# Mutations in a minibinder against glutaredoxin-1

The target is a eukaryotic glutaredoxin-1, a small thiol-disulfide exchange protein.

Target sequence: MSAKTFVDGLLKSHKVVVFSKSYCPYCHKARAALESQNIKPGAMEWVEIDNRPDCSEIQDYLQSITGARSVPRVFINQKFFGGGDDTAAAAKNGKLAQLLKEAQAI

Starting binder, 81 residues: DPLLNALRDLYAQPGVSKSQVADKFNEAFEKVMDEQKAAILKKNAGASEKKKAALIKKLEERIRKKVTRKMIRLQALLAQQ

The two are predicted to dock like this:
């Protein structure tokens, strides 16, 4: 399965998708922000890519669609939203709740 | 800290966002993690898969703690800008 097919499939089937590496503190920052929002069961797919054999291909594809290959890459309603700092800031100022409500993820 | 100094200098340049600095910080630690995982696997090539997995898990926890401390220092450093 290509990285494009894998990523695009997840984006189509989940309201929130996060690509992550387990040791990344910005990923943990994004997770804390998202977990504060009472997301509906099944609406968020959290993908740890750091030990996948296709990790580099996934990051290359994420770079092509978001402008950066670093994690986290947070998608809401099939659209790239941002990284860890963006997500944490949006939780604080209410923007994250707004986007999640519009996506029917909360 | 050479990484934090380089990132502070990057942020001082016109048009560089905190998000771009965070991306560079993450890229640097992704490289460190990849290099150290490779070194563990090379040093322990004769070890069982269970032992290799345990060593990688310990590395990940150590790196996560170090990177978290550096991220906090970076955030403080950028806030002085």
């Amino acid at each position: 399965m290509s990285a494009k097919t894998f990523v695009d499939g997840l984006l189509k089937s989940h309201k929130v998708v996060v690509f992550s590496k387990s040791y990344c503190p910005y990923c943990h920052k994004a997770r804390a922000a998202l977990e504060s929002q009472n997301i509906k069961p099944g609406a968020m797919e959290w993908v740890e890519i750091d030990n996948r054999p296709d990790c580099s291909e996934i990051q290359d594809y994420l770079q092509s669609i978001t402008g950066a290959r670093s994690v986290p890459r947070v998608f809401i309603n099939q659209k790239f939203f941002g990284g860890g700092d963006d997500t944490a800031a949006a939780a604080k100022n209410g923007k994250l709740a707004q986007l999640l409500k519009e996506a029917q993820a909360i | 800290d050479p990484l934090l100094n380089a990132l502070r200098d990057l942020y001082a340049q016109p048009g560089v966002s905190k998000s771009q600095v965070a991306d560079k910080f993450n890229e640097a630690f992704e490289k460190v993690m990849d290099e150290q995982k490779a070194a563990i696997l090379k040093k322990n090539a004769g070890a069982s898969e269970k032992k290799k997995a345990a060593l990688i898990k310990k590395l990940e926890e150590r790196i996560r703690k170090k990177v978290t401390r550096k991220m906090i220092r970076l955030q403080a450093l950028l806030a002085q800008q």

The site centres on target Tyr23, Cys24, Pro25 and Tyr26, where a loop enters a helix, and is bordered by charged and polar residues. The binder faces it with helices 2 and 3. Every structure here is computed, and every verdict on binding comes from a prediction about the interface rather than a measurement.

Each variant is made from and compared with the working design, the best so far.

## p.Ala22Leu/p.Glu30Asp

Problem: What follows from enlarging one helix 2 side chain and shortening another?

Solution: p.Ala22Leu/p.Glu30Asp scores below the working design. Binder Ala22 originally rests against target Tyr26, while binder Glu30 forms a salt bridge with target Lys21 and a hydrogen bond with target Gln59. The variant cannot be placed reliably; crowding or lost reach could be responsible.

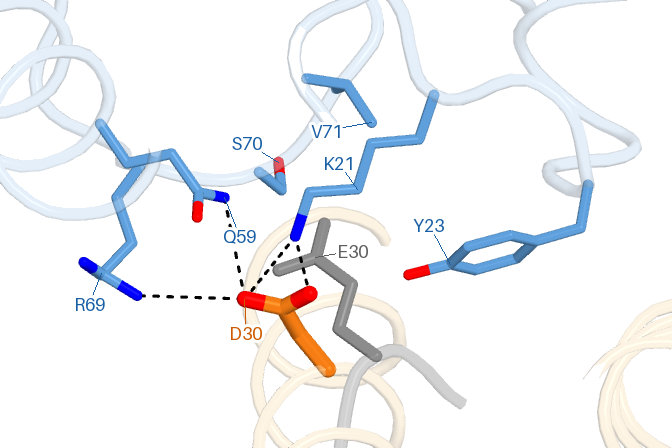
Binder p.Glu30Asp, old side chain gray and new orange, with target residues including Lys21 and Gln59 in blue. Each close-up shows one of several predicted models, with close polar atoms joined by dashes; the text follows the consensus of the predictions, so the two can differ.

## p.Leu74Tyr

Problem: How does an aromatic ring fare at this helix 3 position?

Solution: p.Leu74Tyr is predicted to be damaging. Binder Leu74 only grazes target Tyr26, and the variant's placement is uncertain. So slight a contact does not explain the loss.

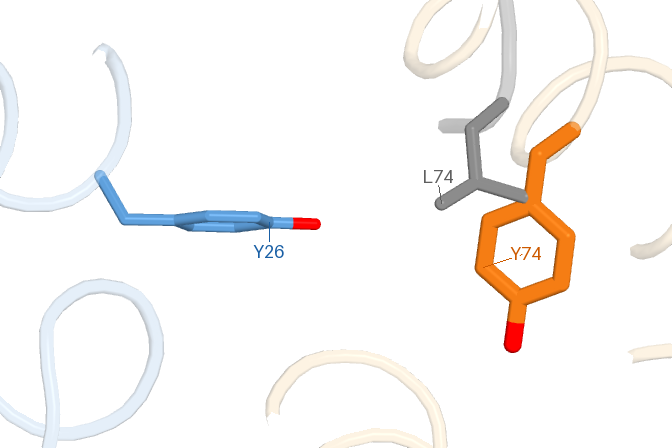
Binder p.Leu74Tyr with target Tyr26.

## p.Glu30Arg

Problem: What does reversing the charge at binder position 30 do?

Solution: p.Glu30Arg ranks lower. Glutamate's pairing with target Lys21 and Gln59 gives way to an unresolved arrangement. Arginine would plausibly repel that lysine.

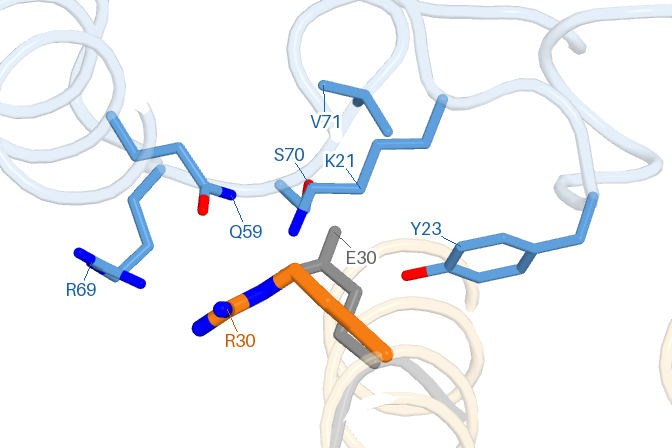
Binder p.Glu30Arg, overlaid on the earlier design's pose, with target Lys21 and Gln59.

## p.Met33Lys/p.Arg64Thr

Problem: What if helix 2 gains a positive charge while helix 3 loses one?

Solution: By the model, p.Met33Lys/p.Arg64Thr is less likely to bind. Both original residues lie against target Tyr23, and the arginine also meets target His28. No dependable complex emerges. Either mutation might spoil the packing around the tyrosine.

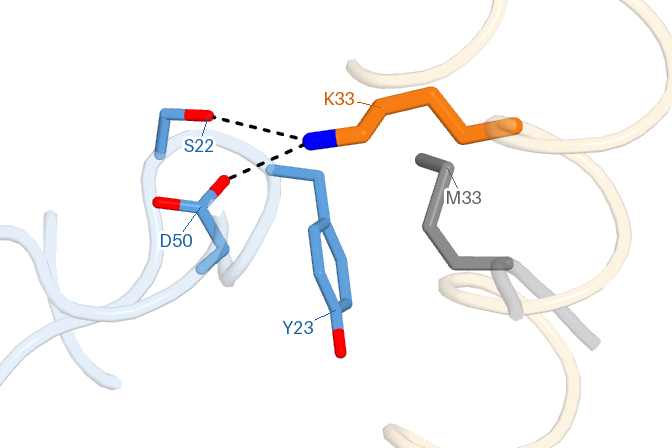
Binder p.Met33Lys with target Ser22, Tyr23 and Asp50.

## p.Arg64Lys

Problem: Does it matter which basic residue occupies binder position 64?

Solution: p.Arg64Lys is predicted to be tolerated, ranking about level, and is not adopted. Lysine keeps the packing against target Tyr23 and His28 and adds a hydrogen bond to the histidine. Either long side chain appears to cover this patch.

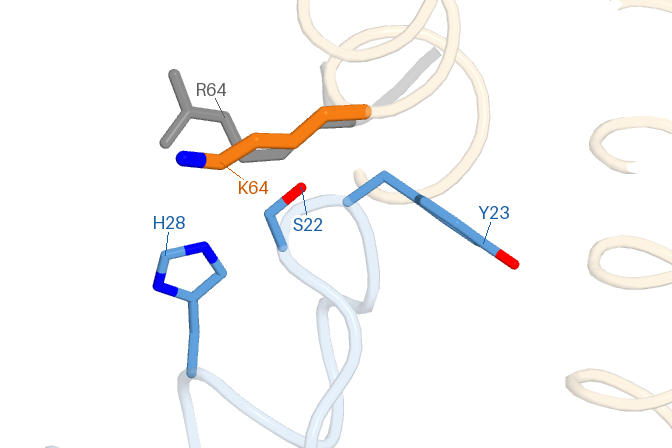
Binder p.Arg64Lys with target Tyr23 and His28.

## p.Met71Leu

Problem: How does exchanging one hydrophobic residue for another on helix 3 turn out?

Solution: p.Met71Leu scores below the working design. Binder Met71 nestles against target Pro25 and Tyr26, whereas the leucine variant has no trustworthy placement. A flexible, unbranched chain may fit these rings better.

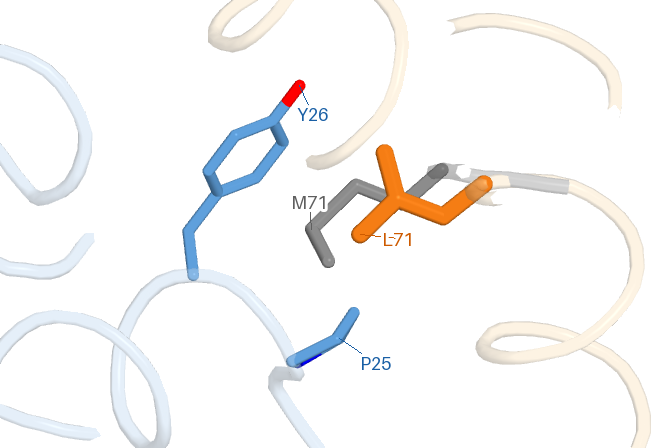
Binder p.Met71Leu with target Pro25 and Tyr26.

## p.Phe29Gln/p.Gln75Glu

Problem: What comes of putting an amide on helix 2 and an acid on helix 3?

Solution: p.Phe29Gln/p.Gln75Glu is predicted to be advantageous and becomes the working design. Binder position 29 skims target Tyr23 before and after. Position 75 goes from glancing contacts to a salt bridge with target Lys29, though close to the target's like-charged Asp85.

Elsewhere, binder Lys37 gains a hydrogen bond to the target Asp50 backbone, binder Glu60 gains one to target Asn51, and binder Ile63 meets target Tyr23. The salt bridge is a plausible contributor, but this pair cannot separate the mutations' effects.

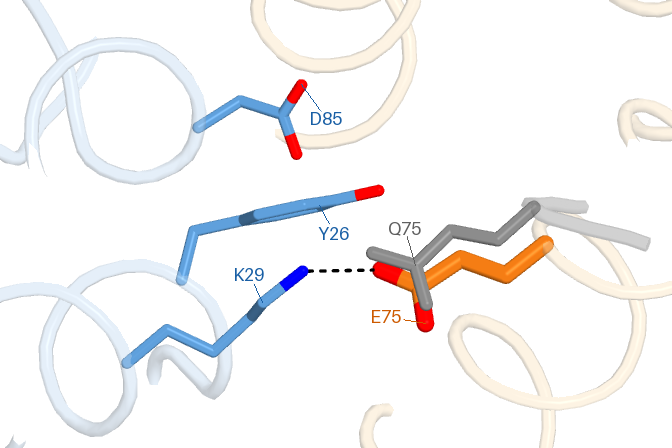
Binder p.Gln75Glu with target Tyr26, Lys29 and Asp85.

## p.Asp34Pro/p.Glu60Asp

Problem: How do proline in helix 2 and a shorter acid in helix 3 fare together?

Solution: p.Asp34Pro/p.Glu60Asp ranks far lower. Beforehand, binder Asp34 brushes target Lys21, and binder Glu60 hydrogen-bonds to target Ser22 and Asn51. The variant's contacts are uncertain. Proline lacks a backbone NH and may disrupt the helix, although aspartate's shorter reach could also matter.

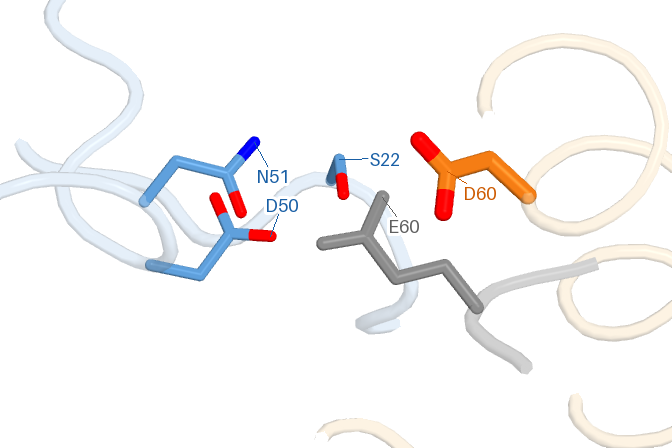
Binder p.Glu60Asp with target Ser22, Asp50 and Asn51.

## p.Ser19Arg/p.Glu60Leu

Problem: What happens when helix 2 gains an arginine and position 60 turns hydrophobic?

Solution: The model finds p.Ser19Arg/p.Glu60Leu less likely to bind. Binder Arg19 replaces serine's hydrogen bond to target Asp86 with a salt bridge and reaches target Phe80 and Gly82, but approaches the target's positive Arg73. Binder Leu60 trades hydrogen bonds to target Ser22 and Asn51 for packing against target Tyr23. Repulsion or lost hydrogen bonds may outweigh the gains.

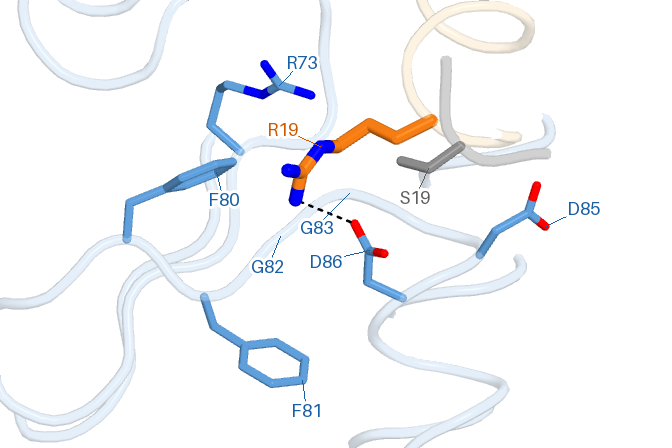
Binder p.Ser19Arg with target Arg73, Phe80, Gly82 and Asp86.

## p.Glu75Leu

Problem: Binder Glu75 sits near both a positive and a negative target residue, so how does a neutral replacement compare?

Solution: p.Glu75Leu is predicted to be severely damaging. Leucine cannot form the salt bridge to target Lys29, and no convincing complex remains. That attraction seems to matter more than repulsion from target Asp85.

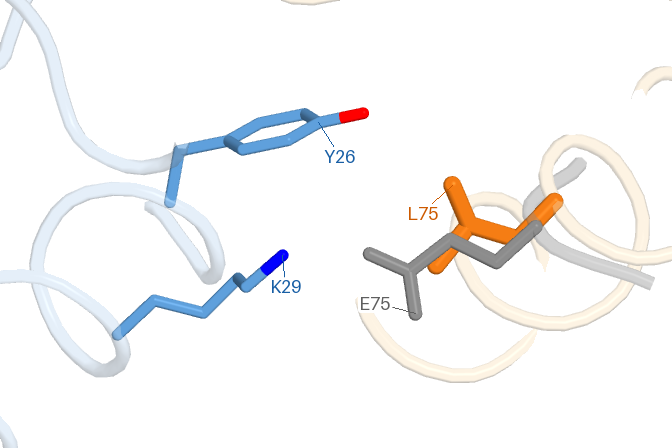
Binder p.Glu75Leu with target Tyr26 and Lys29.

## p.Lys37Glu

Problem: What is the effect of making this helix 2 lysine acidic?

Solution: p.Lys37Glu ranks lower. Lysine hydrogen-bonds to target Asn51 and the target Asp50 backbone, while glutamate scarcely reaches the asparagine. Binder Glu60 also loses its hydrogen bonds. Removing a donor beside an acidic loop probably unsettles this network.

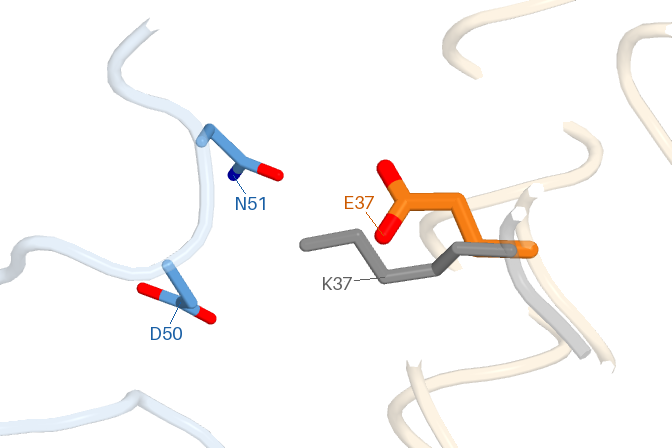
Binder p.Lys37Glu with target Asp50 and Asn51.

## p.Lys37His

Problem: How does histidine do at the same position?

Solution: p.Lys37His scores far below the working design. Lysine's bonds to target Asp50 and Asn51 have no clear counterpart, as the variant cannot be positioned with confidence. Histidine is shorter and mostly neutral, which may contribute, but the size of the drop is unexplained.

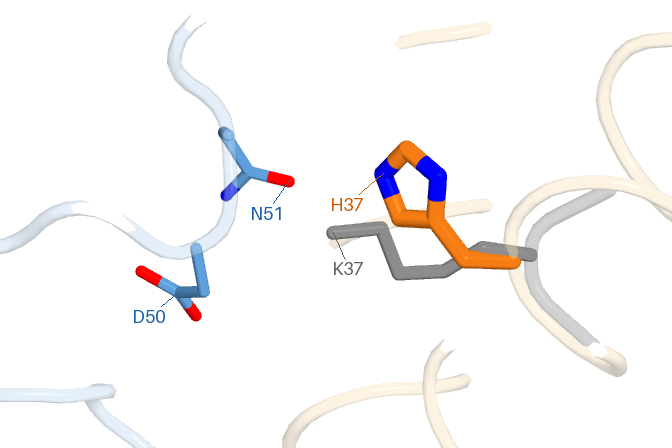
Binder p.Lys37His, overlaid on the earlier design's pose, with target Asp50 and Asn51.

## p.Arg64Phe

Problem: What if binder position 64 exchanges its charge for a ring?

Solution: p.Arg64Phe scores above the working design and is carried forward. Arginine at this stage packs only against target Tyr23, whereas phenylalanine spans target Tyr23, Cys24, Pro25 and His28. Together with lysine's level result, this suggests that the position rewards surface coverage and needs no charge.

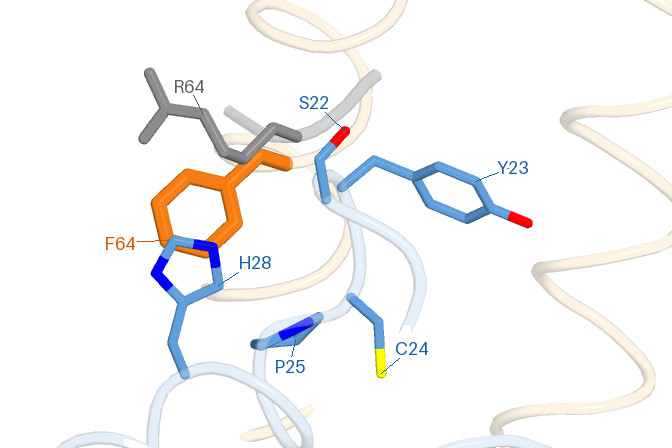
Binder p.Arg64Phe with target Tyr23, Cys24, Pro25 and His28.

## p.Glu60Lys

Problem: How does a charge reversal at binder position 60 rank?

Solution: p.Glu60Lys ranks higher and joins the working design. Glutamate hydrogen-bonds to target Ser22 and Asn51 but sits near the target's negative Asp50. Lysine forms a salt bridge with that aspartate, still bonds to the asparagine and leans on target Tyr23. Turning repulsion into attraction probably explains the gain, even though binder Lys37 loses its hydrogen bonds to this loop.

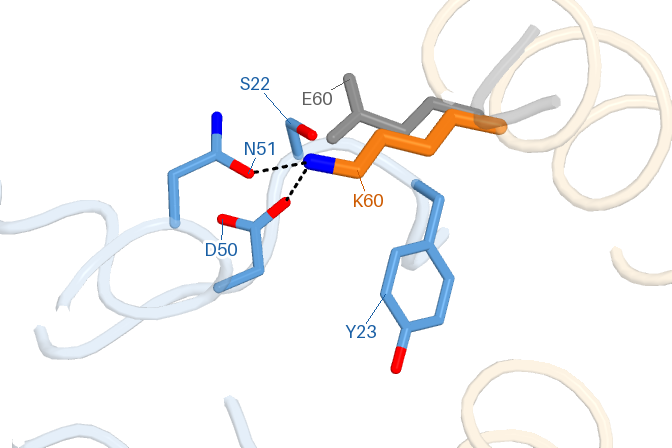
Binder p.Glu60Lys with target Tyr23, Asp50 and Asn51.

## p.Val67Trp

Problem: What does a much bulkier residue do at this point on helix 3?

Solution: p.Val67Trp is more likely to bind, by the model, and is kept. Both residues rest on target Pro25, but contacts shift elsewhere. Binder Asp23 gains packing and binder Asn26 a hydrogen bond with target Ser70, and binder Gln29 bonds to the target Tyr23 backbone. Other contacts lapse, including binder Asn26 against target Tyr26. The benefit may come from this resettling or from the broader ring itself.

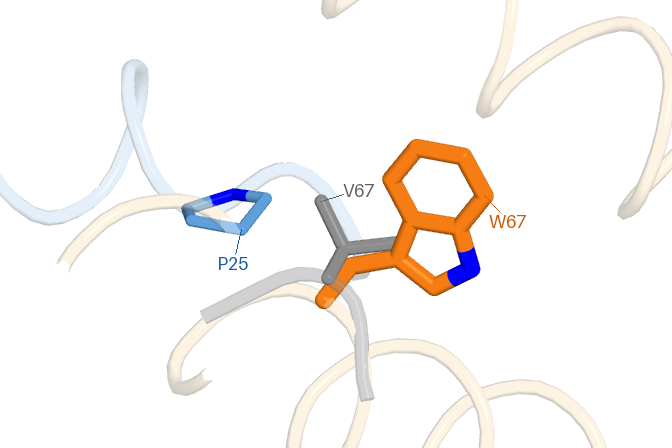
Binder p.Val67Trp with target Pro25.

## p.Ala22Ser

Problem: What does adding a hydroxyl at binder position 22 change?

Solution: p.Ala22Ser scores about the same, so alanine stays. Serine preserves the contact with target Tyr26 and adds a hydrogen bond to target Asp85. That bond may merely replace bonds to water.

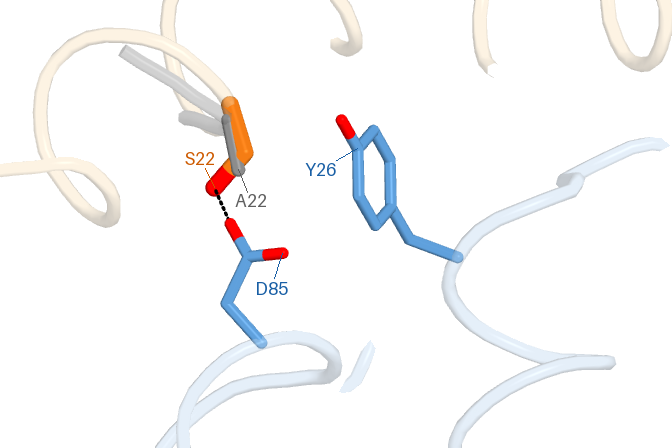
Binder p.Ala22Ser with target Tyr26 and Asp85.

## p.Ser19Lys

Problem: How does lysine fare at binder position 19, with no accompanying mutation?

Solution: p.Ser19Lys is predicted to be damaging. Serine's hydrogen bond to target Asp86 disappears, and lysine lies near target Arg73, which loses its salt bridge to binder Asp23. Binder Glu30 also releases target Gln59, and binder Trp67 leaves target Pro25. Repulsion from the target arginine would fit both this result and the p.Ser19Arg/p.Glu60Leu result.

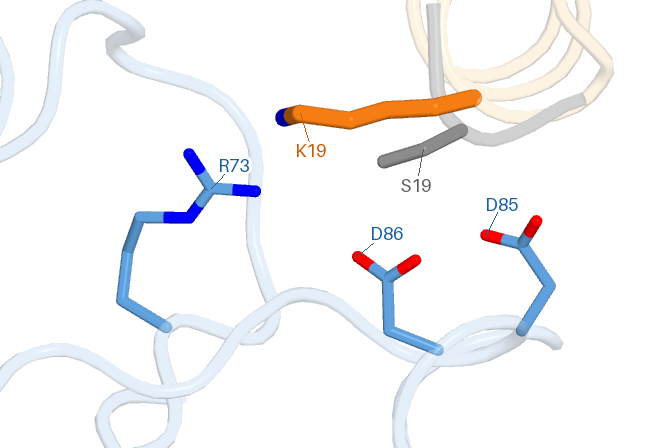
Binder p.Ser19Lys with target Arg73, Asp85 and Asp86.

## p.Lys37Arg

Problem: What does arginine do at binder position 37?

Solution: p.Lys37Arg is predicted to be tolerated, ranking about equal, and the working design stands. Neither residue holds a lasting target contact. The position may matter less now that binder Lys60 engages target Asp50, or arginine may simply be a mild substitution.

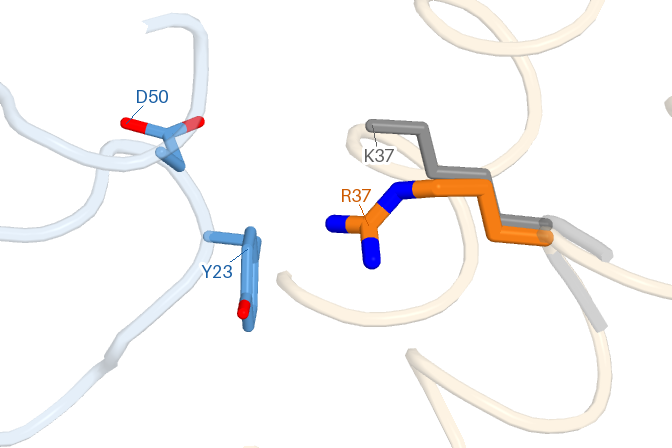
Binder p.Lys37Arg with target Tyr23 and Asp50.

## What the target wants from a binder

The best design overall carries p.Phe29Gln/p.Glu60Lys/p.Arg64Phe/p.Val67Trp/p.Gln75Glu. It ranks far above the start, and its interface is predicted with confidence.

Final sequence: DPLLNALRDLYAQPGVSKSQVADKFNEAQEKVMDEQKAAILKKNAGASEKKKAALIKKLKERIFKKWTRKMIRLEALLAQQ

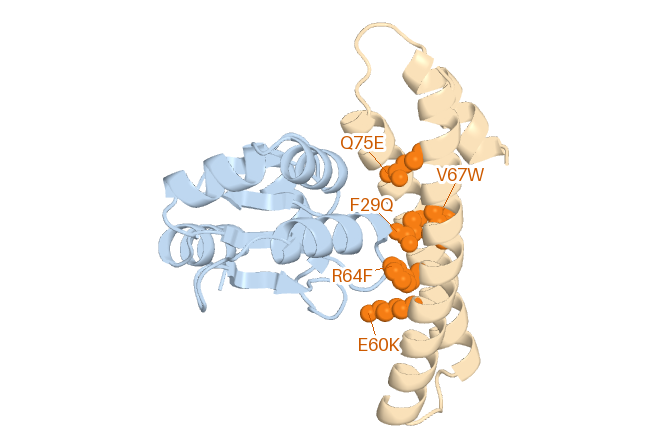
The whole final complex, with the target pale blue, the binder pale orange and side chains that differ from the start as orange spheres.

At the centre, the predictions favor hydrophobic cover for target Tyr23, Pro25 and Tyr26. The binder supplies aromatic rings at 64 and 67, a flexible methionine at 71 and a small residue at 22, supported by its Phe25, Met33 and Thr68.

Around that patch they favor complementary charges: binder Glu30 for target Lys21, binder Lys60 for target Asp50, and binder Glu75 for target Lys29. Binder Asp23, never varied, pairs with target Arg73, while binder Ser19, Asn26 and Gln29 provide hydrogen bonds.

The predictions argue against a positive charge at binder position 19 or 30, leucine at 71 or 75, and tyrosine at 74. They also disfavor glutamate or histidine at 37, at least while position 60 is acidic. Proline within helix 2 is suspect too, though it is seen only alongside another mutation.